Scientist: The target is a nucleotidyltransferase domain-containing protein from Roseburia: MPVSISNILREYVKGIKNIFGCDYEKTILYGSYARGDNRLDSDIDIMILVKCDDDMIHQYMRAVRDFTYDINEKYDSEIMPIVKNAEHFKIWIPNYPFYNNVAKEGIEINV

The starting nanobody, numbered sequentially along its chain, is: EVQLVESGGGLVQPGGSLTLSCAASGFTFSDYLIAWYRQAPGKKRELVAGVYSDGSTFYMDSVKGRFTISRDNAKNSVYLQMNSLRAEDTAVYYCAALPPDPFLSNYWGQGTLVTVSS

Co-folded model of the target and the binder:
Amino acid sequence: MPVSISNILREYVKGIKNIFGCDYEKTILYGSYARGDNRLDSDIDIMILVKCDDDMIHQYMRAVRDFTYDINEKYDSEIMPIVKNAEHFKIWIPNYPFYNNVAKEGIEINV
Amino acid sequence: EVQLVESGGGLVQPGGSLTLSCAASGFTFSDYLIAWYRQAPGKKRELVAGVYSDGSTFYMDSVKGRFTISRDNAKNSVYLQMNSLRAEDTAVYYCAALPPDPFLSNYWGQGTLVTVSS
């Protein structure tokens, strides 16, 4: 995980785990920060994988957006989360180029 | 409102054929990757076949040569032609749409039941 954003991301993922509880599975950093070709003002691209379906994800999304806003204000950061069902992500890796790229280049964030 | 509506399911004998249809509305259909899933009783959902926006296709190994996916962008529809059906093809078949932009939502249909039985 890039040292420049590691403290921000540890705090962010702890809060995300708290929001989703037992529905949380894992978080993947992707995009320029994961590749190491980011600028300081680049978006911090985050995929949050959860065990619940899209209807339940929708119900969590207000909390996710509000928390993301608070972290971004606190650190002057541009965290850009997407939330997806973990099984859906896994099934589609071979056949959806975006998910394939996340799986190849992404860095799992462990806290 | 986005809708994906599957049709064409039913009861068919082994070796028979069915055509499933998926009619879409409420989004720019031609930009989306459209796919069929199936879920047999007590089993996990599995991806059966898909058709990309450029018309290219993919299939799971167990249906290659038996199933053909196609799309008609003028009718906002995707079809799954299923030939040489086997008992193992019995499942609820779902249509799904995956967006070109990962920040957009995926869309799912309600499913149509296919039963292959003598």
């Amino acid at each position: 995980m890039p040292v420049s954003i590691s403290n921000i991301l540890r705090e962010y993922v702890k809060g995300i785990k708290n929001i989703f509880g037992c529905d949380y599975e894992k978080t993947i950093l992707y995009g320029s920060y994961a590749r190491g070709d980011n600028r300081l003002d680049s978006d911090i691209d985050i995929m949050i994988l959860v065990k619940c379906d899209d209807d339940m994800i929708h119900q969590y999304m207000r909390a996710v957006r509000d928390f993301t806003y608070d972290i971004n204000e606190k650190y002057d950061s541009e965290i850009m989360p997407i939330v997806k069902n973990a099984e859906h992500f896994k099934i589609w890796i071979p056949n959806y180029p975006f998910y394939n790229n996340v799986a190849k280049e992404g860095i799992e964030i462990n806290v | 409102e986005v809708q994906l509506v599957e049709s064409g399911g039913g009861l068919v004998q082994p070796g028979g054929s069915l055509t499933l249809s998926c009619a879409a509305s409420g989004f720019t259909f031609s930009d989306y990757l459209i796919a069929w899933y199936r879920q047999a009783p007590g089993k996990k959902r599995e991806l059966v076949a898909g058709v990309y926006s450029d018309g290219s296709t993919f299939y799971m190994d167990s249906v290659k040569g038996r199933f053909t996916i196609s799309r008609d962008n003028a009718k906002n529809s995707v079809y799954l032609q299923m030939n040489s059906l086997r008992a193992e093809d019995t499942a609820v078949y779902y249509c799904a749409a995956l967006p070109p932009d990962p920040f957009l939502s995926n869309y799912w249909g309600q499913g149509t039941l296919v039963t292959v039985s003598s």

Colleague: All the structures and binding effects discussed here are computed predictions, with no laboratory measurement behind them.

Scientist: What does L33A+N106T do to the starting nanobody, our first reference?

Colleague: It is expected to hurt badly. In the reference, L33 in CDR1 rests against target W92, and N106 in CDR3 hydrogen-bonds to target H88. Shorter side chains may fail to reach those partners, but the variant has no reliable modelled pose, and neither replacement can be blamed alone.

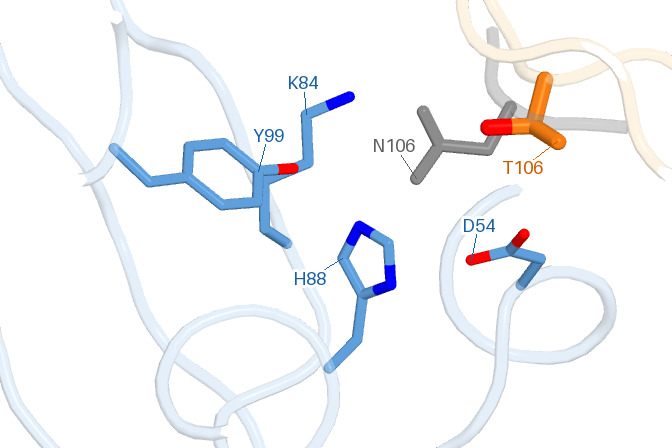
N106T is shown near target D54, K84, H88 and Y99, with the old side chain gray, the new one orange and target residues blue. Each close-up shows one of several predicted models, with close polar atoms joined by dashes; the text goes by what most predictions agree on, which may be fewer bonds.

Scientist: What about L98F+P102Y+F103L, all in CDR3?

Colleague: Predicted affinity is far lower. Binder L98 normally touches target H88, W92 and Y96, while F103 lies against target M80 and I82. P102 meets target F98 and hydrogen-bonds through its backbone to target K84. The variant cannot be placed confidently, perhaps because two new aromatic rings and a lost proline disturb the loop's fit.

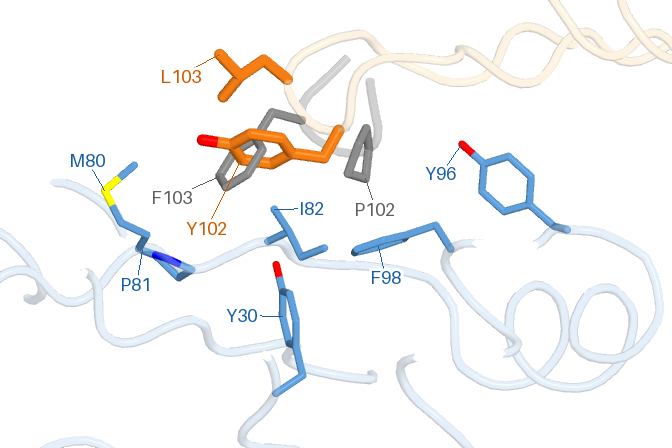
P102Y+F103L is overlaid on the reference pose, near target M80, I82, Y96 and F98.

Scientist: And L33F+F58V?

Colleague: This pair is expected to hurt greatly. Binder L33 and F58, in CDR2, both contact target W92, and F58 also meets target N95. Enlarging one while shrinking the other may spoil the fit around the tryptophan, though the variant's pose is too uncertain to tell.

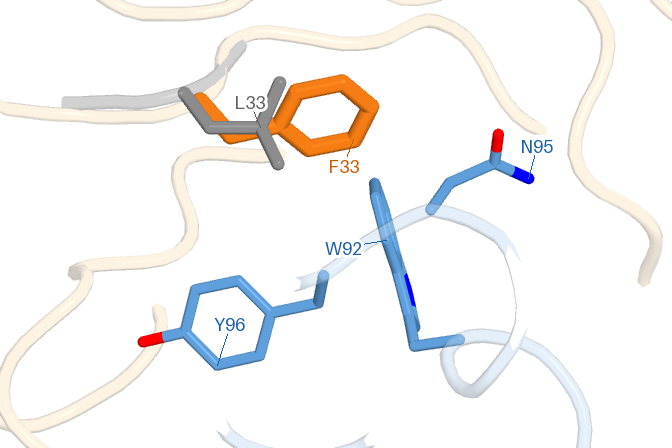
L33F is overlaid on the reference pose, beside target W92, N95 and Y96.

Scientist: How does L98I+F103Y+S105D fare?

Colleague: Predicted affinity is higher, and this variant becomes the reference. Binder I98 keeps target W92 and Y96 but leaves H88, while Y103 keeps target I82 but leaves M80. Where S105 has no lasting partner, D105 hydrogen-bonds to target H58. A carboxylate suits a histidine donor, so that bond may explain the gain, although its effect is not isolated.

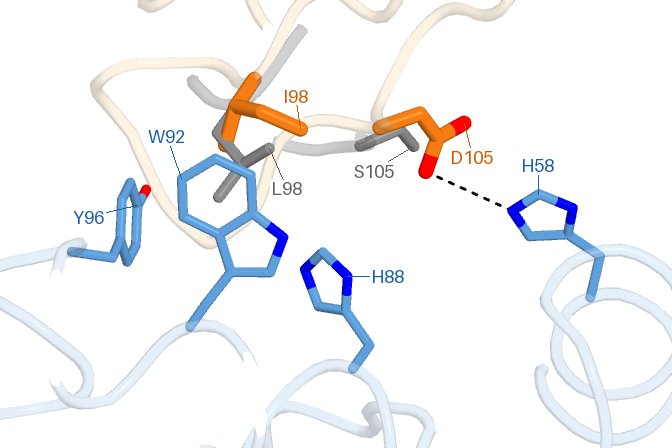
L98I+S105D is shown with target H58, H88, W92 and Y96.

Scientist: From there, what does I98R+D105S do?

Colleague: It is expected to hurt severely, and no dependable pose emerges. Arginine puts a long, charged side chain where isoleucine meets the rings of target W92 and Y96, and serine removes the carboxylate that bonds to target H58. Either could be responsible.

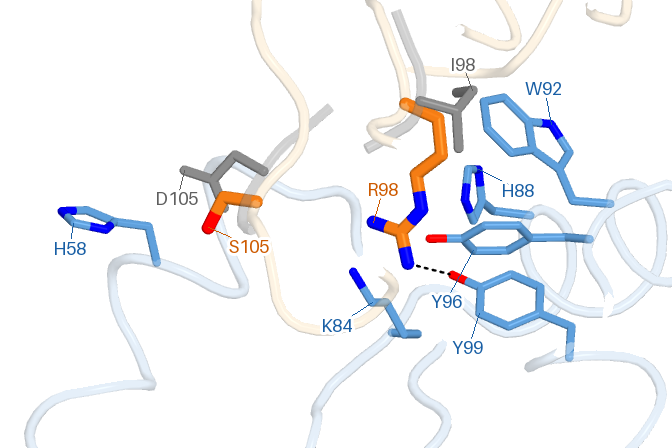
I98R+D105S is shown with target H58, H88, W92 and Y96.

Scientist: What about P99I+D101S in the same loop?

Colleague: Predicted affinity is much lower. In the reference, the backbone of binder P99 hydrogen-bonds to target Y96, which D101 only grazes. The replacements may change the loop's shape, but there is no trustworthy pose to confirm that.

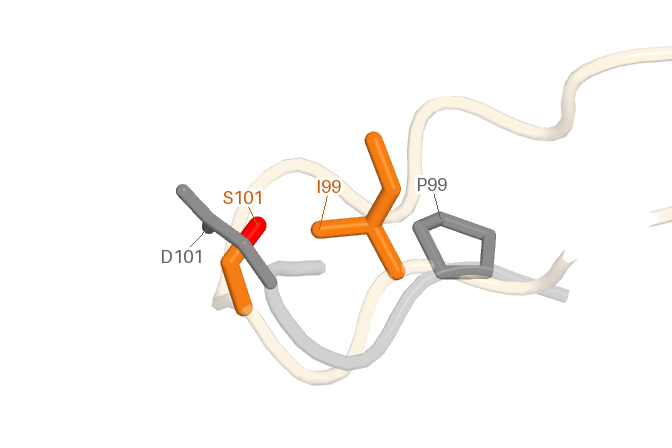
P99I+D101S is shown with no target residue near enough to draw.

Scientist: And I34M+L104D?

Colleague: That is expected to help, and both replacements enter the reference. Binder position 34, in CDR1, has no steady target contact before or after. In CDR3, L104 only brushes target K84, whereas D104 hydrogen-bonds to it through the binder's backbone. A negative charge near lysine may also be favorable, though an indirect contribution from M34 remains possible.

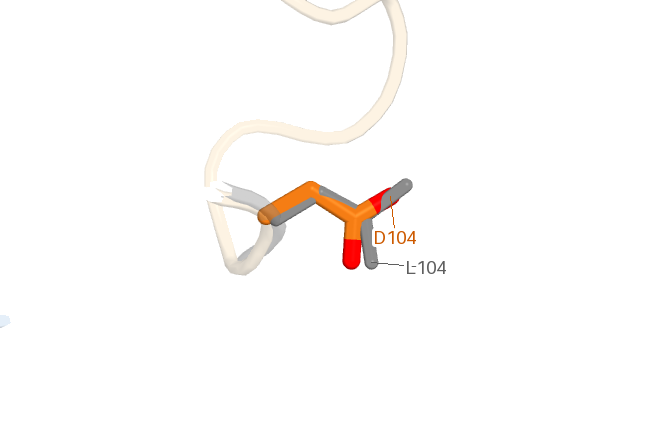
L104D is shown with no target residue within drawing range.

Scientist: What does L33V do alone?

Colleague: Predicted affinity is about the same, so the reference keeps leucine. Valine still sits against target W92, suggesting that a slightly smaller branched hydrophobic side chain serves equally well.

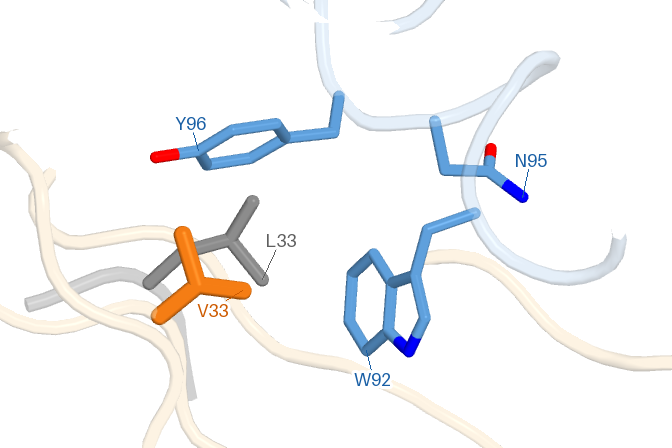
L33V is shown beside target W92, N95 and Y96.

Scientist: How about M34F+P102G+N106T?

Colleague: The combination is expected to hurt heavily. Binder P102 rests on target I82 and F98, with a backbone bond to K84, and binder N106 bonds to target H88. Glycine removes the proline ring and may loosen the loop, while phenylalanine at 34 could crowd the nanobody's core. With the variant's placement uncertain, the cause stays open.

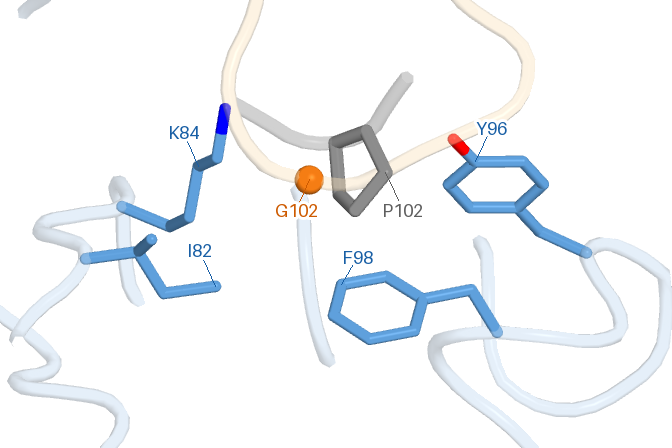
P102G is shown with target I82, K84, Y96 and F98.

Scientist: What happens with P99A?

Colleague: Predicted affinity is higher, making this the new reference. Binder A99 retains the backbone hydrogen bond to target Y96, and neighboring P100 gains one to the same residue. Releasing proline's constraint at 99 plausibly lets the backbone settle better against that tyrosine. The earlier isoleucine also removes the proline, but it is bulkier and comes with D101S.

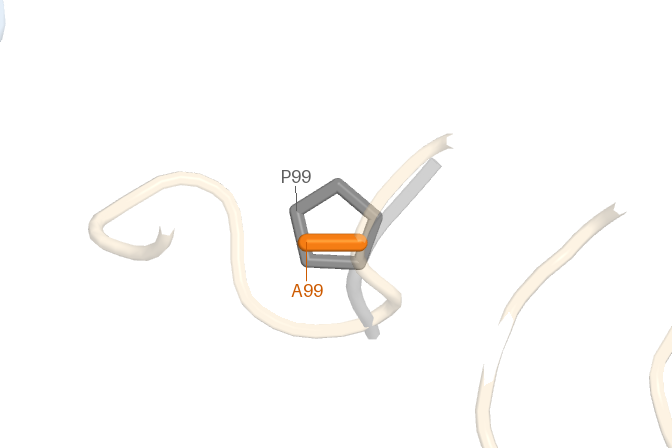
P99A is shown with no target residue close enough to include.

Scientist: And F58K, in CDR2?

Colleague: It is expected to hurt a great deal. Binder F58 lies against target W92 and N95. Lysine contacts target I91 and W92 and hydrogen-bonds to N95 and the I91 backbone, and binder Y52 gains contacts with W92 and N95 too. However, binder A35 and Y37 lose their packing against W92. The new polar bonds apparently cannot compensate for a poorer fit around the tryptophan.

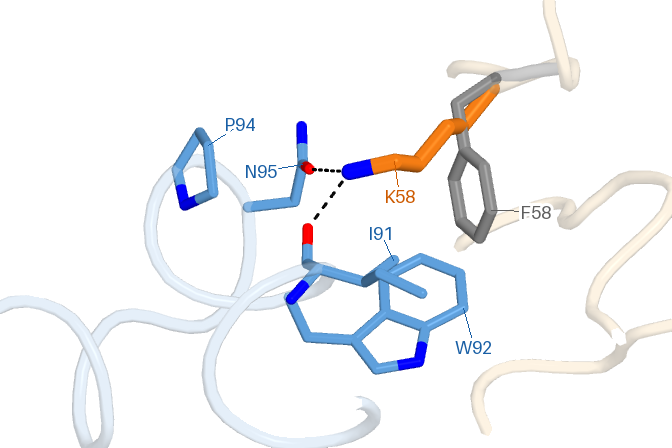
F58K is shown near target I91, W92, P94 and N95, with the old binder overlaid on the new pose.

Scientist: What does S53N+N106D give?

Colleague: Lower predicted affinity. Binder position 53, in CDR2, has no stable target contact in either form. In the current reference, N106 only skims target D54, K84 and H88, and D106 skims just H88. Repulsion from target D54 is conceivable, but these faint contacts do not settle the cause.

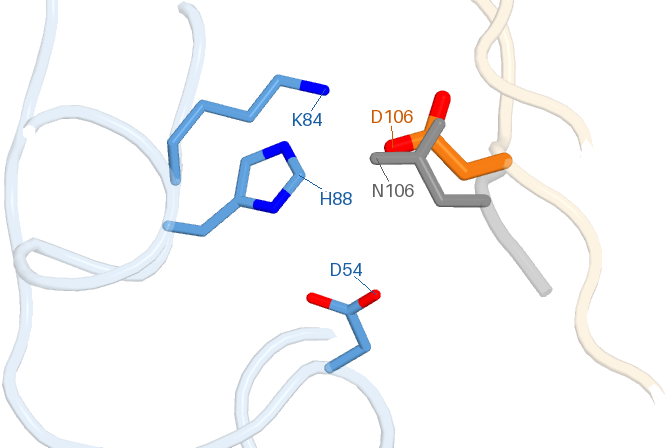
N106D is shown with target D54, K84 and H88.

Scientist: What about I98L+D104L, restoring two starting residues?

Colleague: Predicted affinity is far lower. Binder I98 packs against target W92 and Y96, whereas L98 now only grazes target H88, I91 and W92. L104 also loses aspartate's light touch on target K84. Leucine at 98 does pack in the starting design, so its fit seems to depend on the surrounding loop, though either replacement could contribute to the loss.

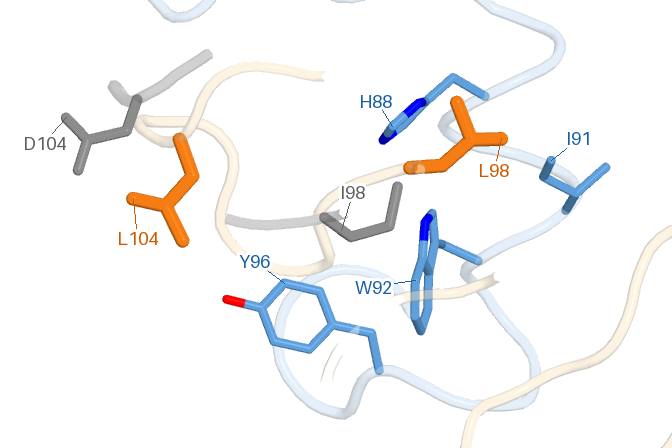
I98L+D104L is shown with target H88, I91, W92 and Y96.

Scientist: And D104I by itself?

Colleague: It is expected to hurt. Both residues make only glancing contact with target K84, so the contacts do not explain the difference. Aspartate may suit the nearby positive charge or the surrounding water better than a hydrophobic side chain does.

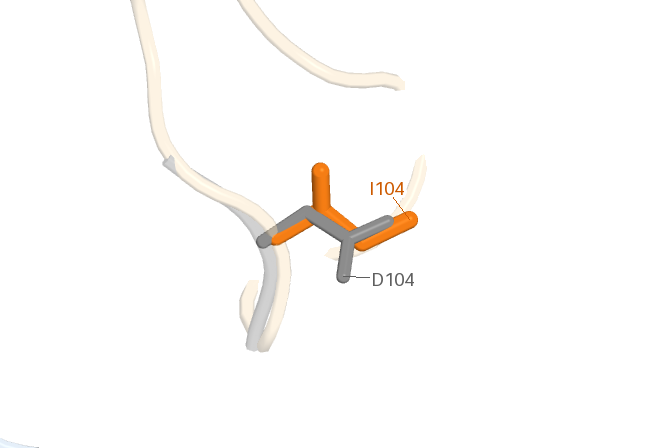
D104I is shown with no target residue near enough to appear.

Scientist: What is the effect of Y52F?

Colleague: Much lower predicted affinity. Binder Y52, in CDR2, hydrogen-bonds to the backbone of target N95, while phenylalanine scarcely reaches that residue. Since only the hydroxyl is removed, its bond appears to be an important anchor.

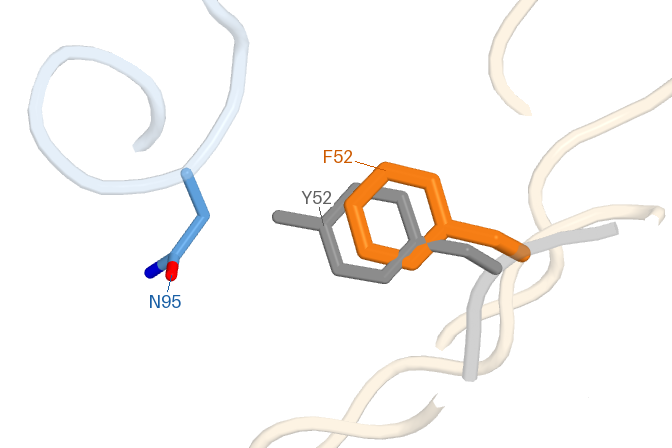
Y52F is shown beside target N95.

Scientist: How does N106H fare?

Colleague: It is expected to hurt sharply. Binder N106 sits in light contact with target D54, K84 and H88, and the histidine variant has no convincing pose. The ring may be too bulky there, but such slight contacts do not account for so large a loss.

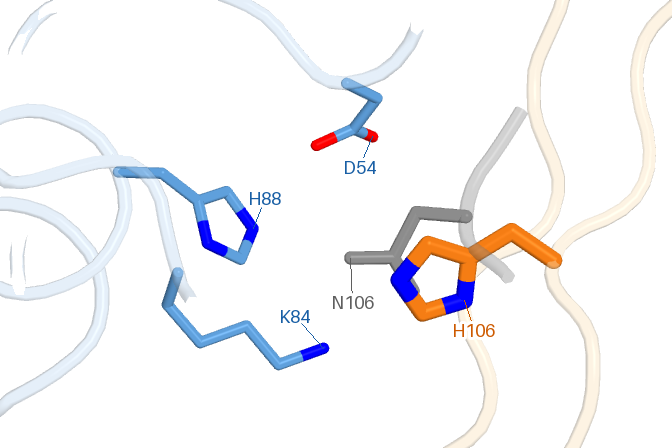
N106H is shown with target D54, K84 and H88.

Scientist: Which design is best overall?

Colleague: The one carrying I34M+L98I+P99A+F103Y+L104D+S105D. Its predicted affinity is far higher than the starting nanobody's, and its interface is modelled with confidence. Its sequence is: EVQLVESGGGLVQPGGSLTLSCAASGFTFSDYLMAWYRQAPGKKRELVAGVYSDGSTFYMDSVKGRFTISRDNAKNSVYLQMNSLRAEDTAVYYCAAIAPDPYDDNYWGQGTLVTVSS

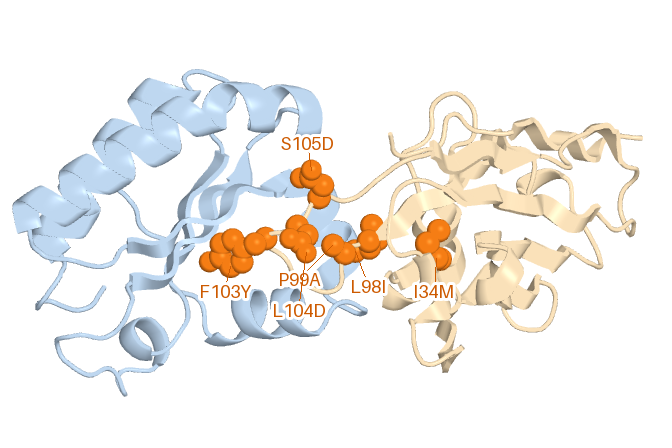
The whole final complex is shown with the target pale blue, the binder pale orange and side chains that differ from the start as orange spheres.

Scientist: What does this target want from a binder?

Colleague: The predictions favor a fitted hydrophobic surround for target W92, built from binder L33, A35, F58 and I98 plus framework Y37 and L47, with Y37 also supplying a hydrogen bond. Position 33 accepts leucine or valine, and position 52 favors tyrosine, whose hydroxyl reaches the backbone of target N95.

In CDR3, they favor a small alanine at 99, with the backbones of A99 and P100 bonding to target Y96. Binder P102 and Y103 cover target I82, and P102 also meets target F98 and K84. Aspartate is preferred over a hydrophobic residue at 104, and D105 offers a partner to target H58, though the evidence for 98, 102, 103 and 105 comes only from combined replacements.

They argue against lysine at 58, phenylalanine at 52 and histidine at 106, where no variant lacking asparagine keeps up with its reference. Extra hydrogen bonds are not expected to pay if they cost the packing around target W92.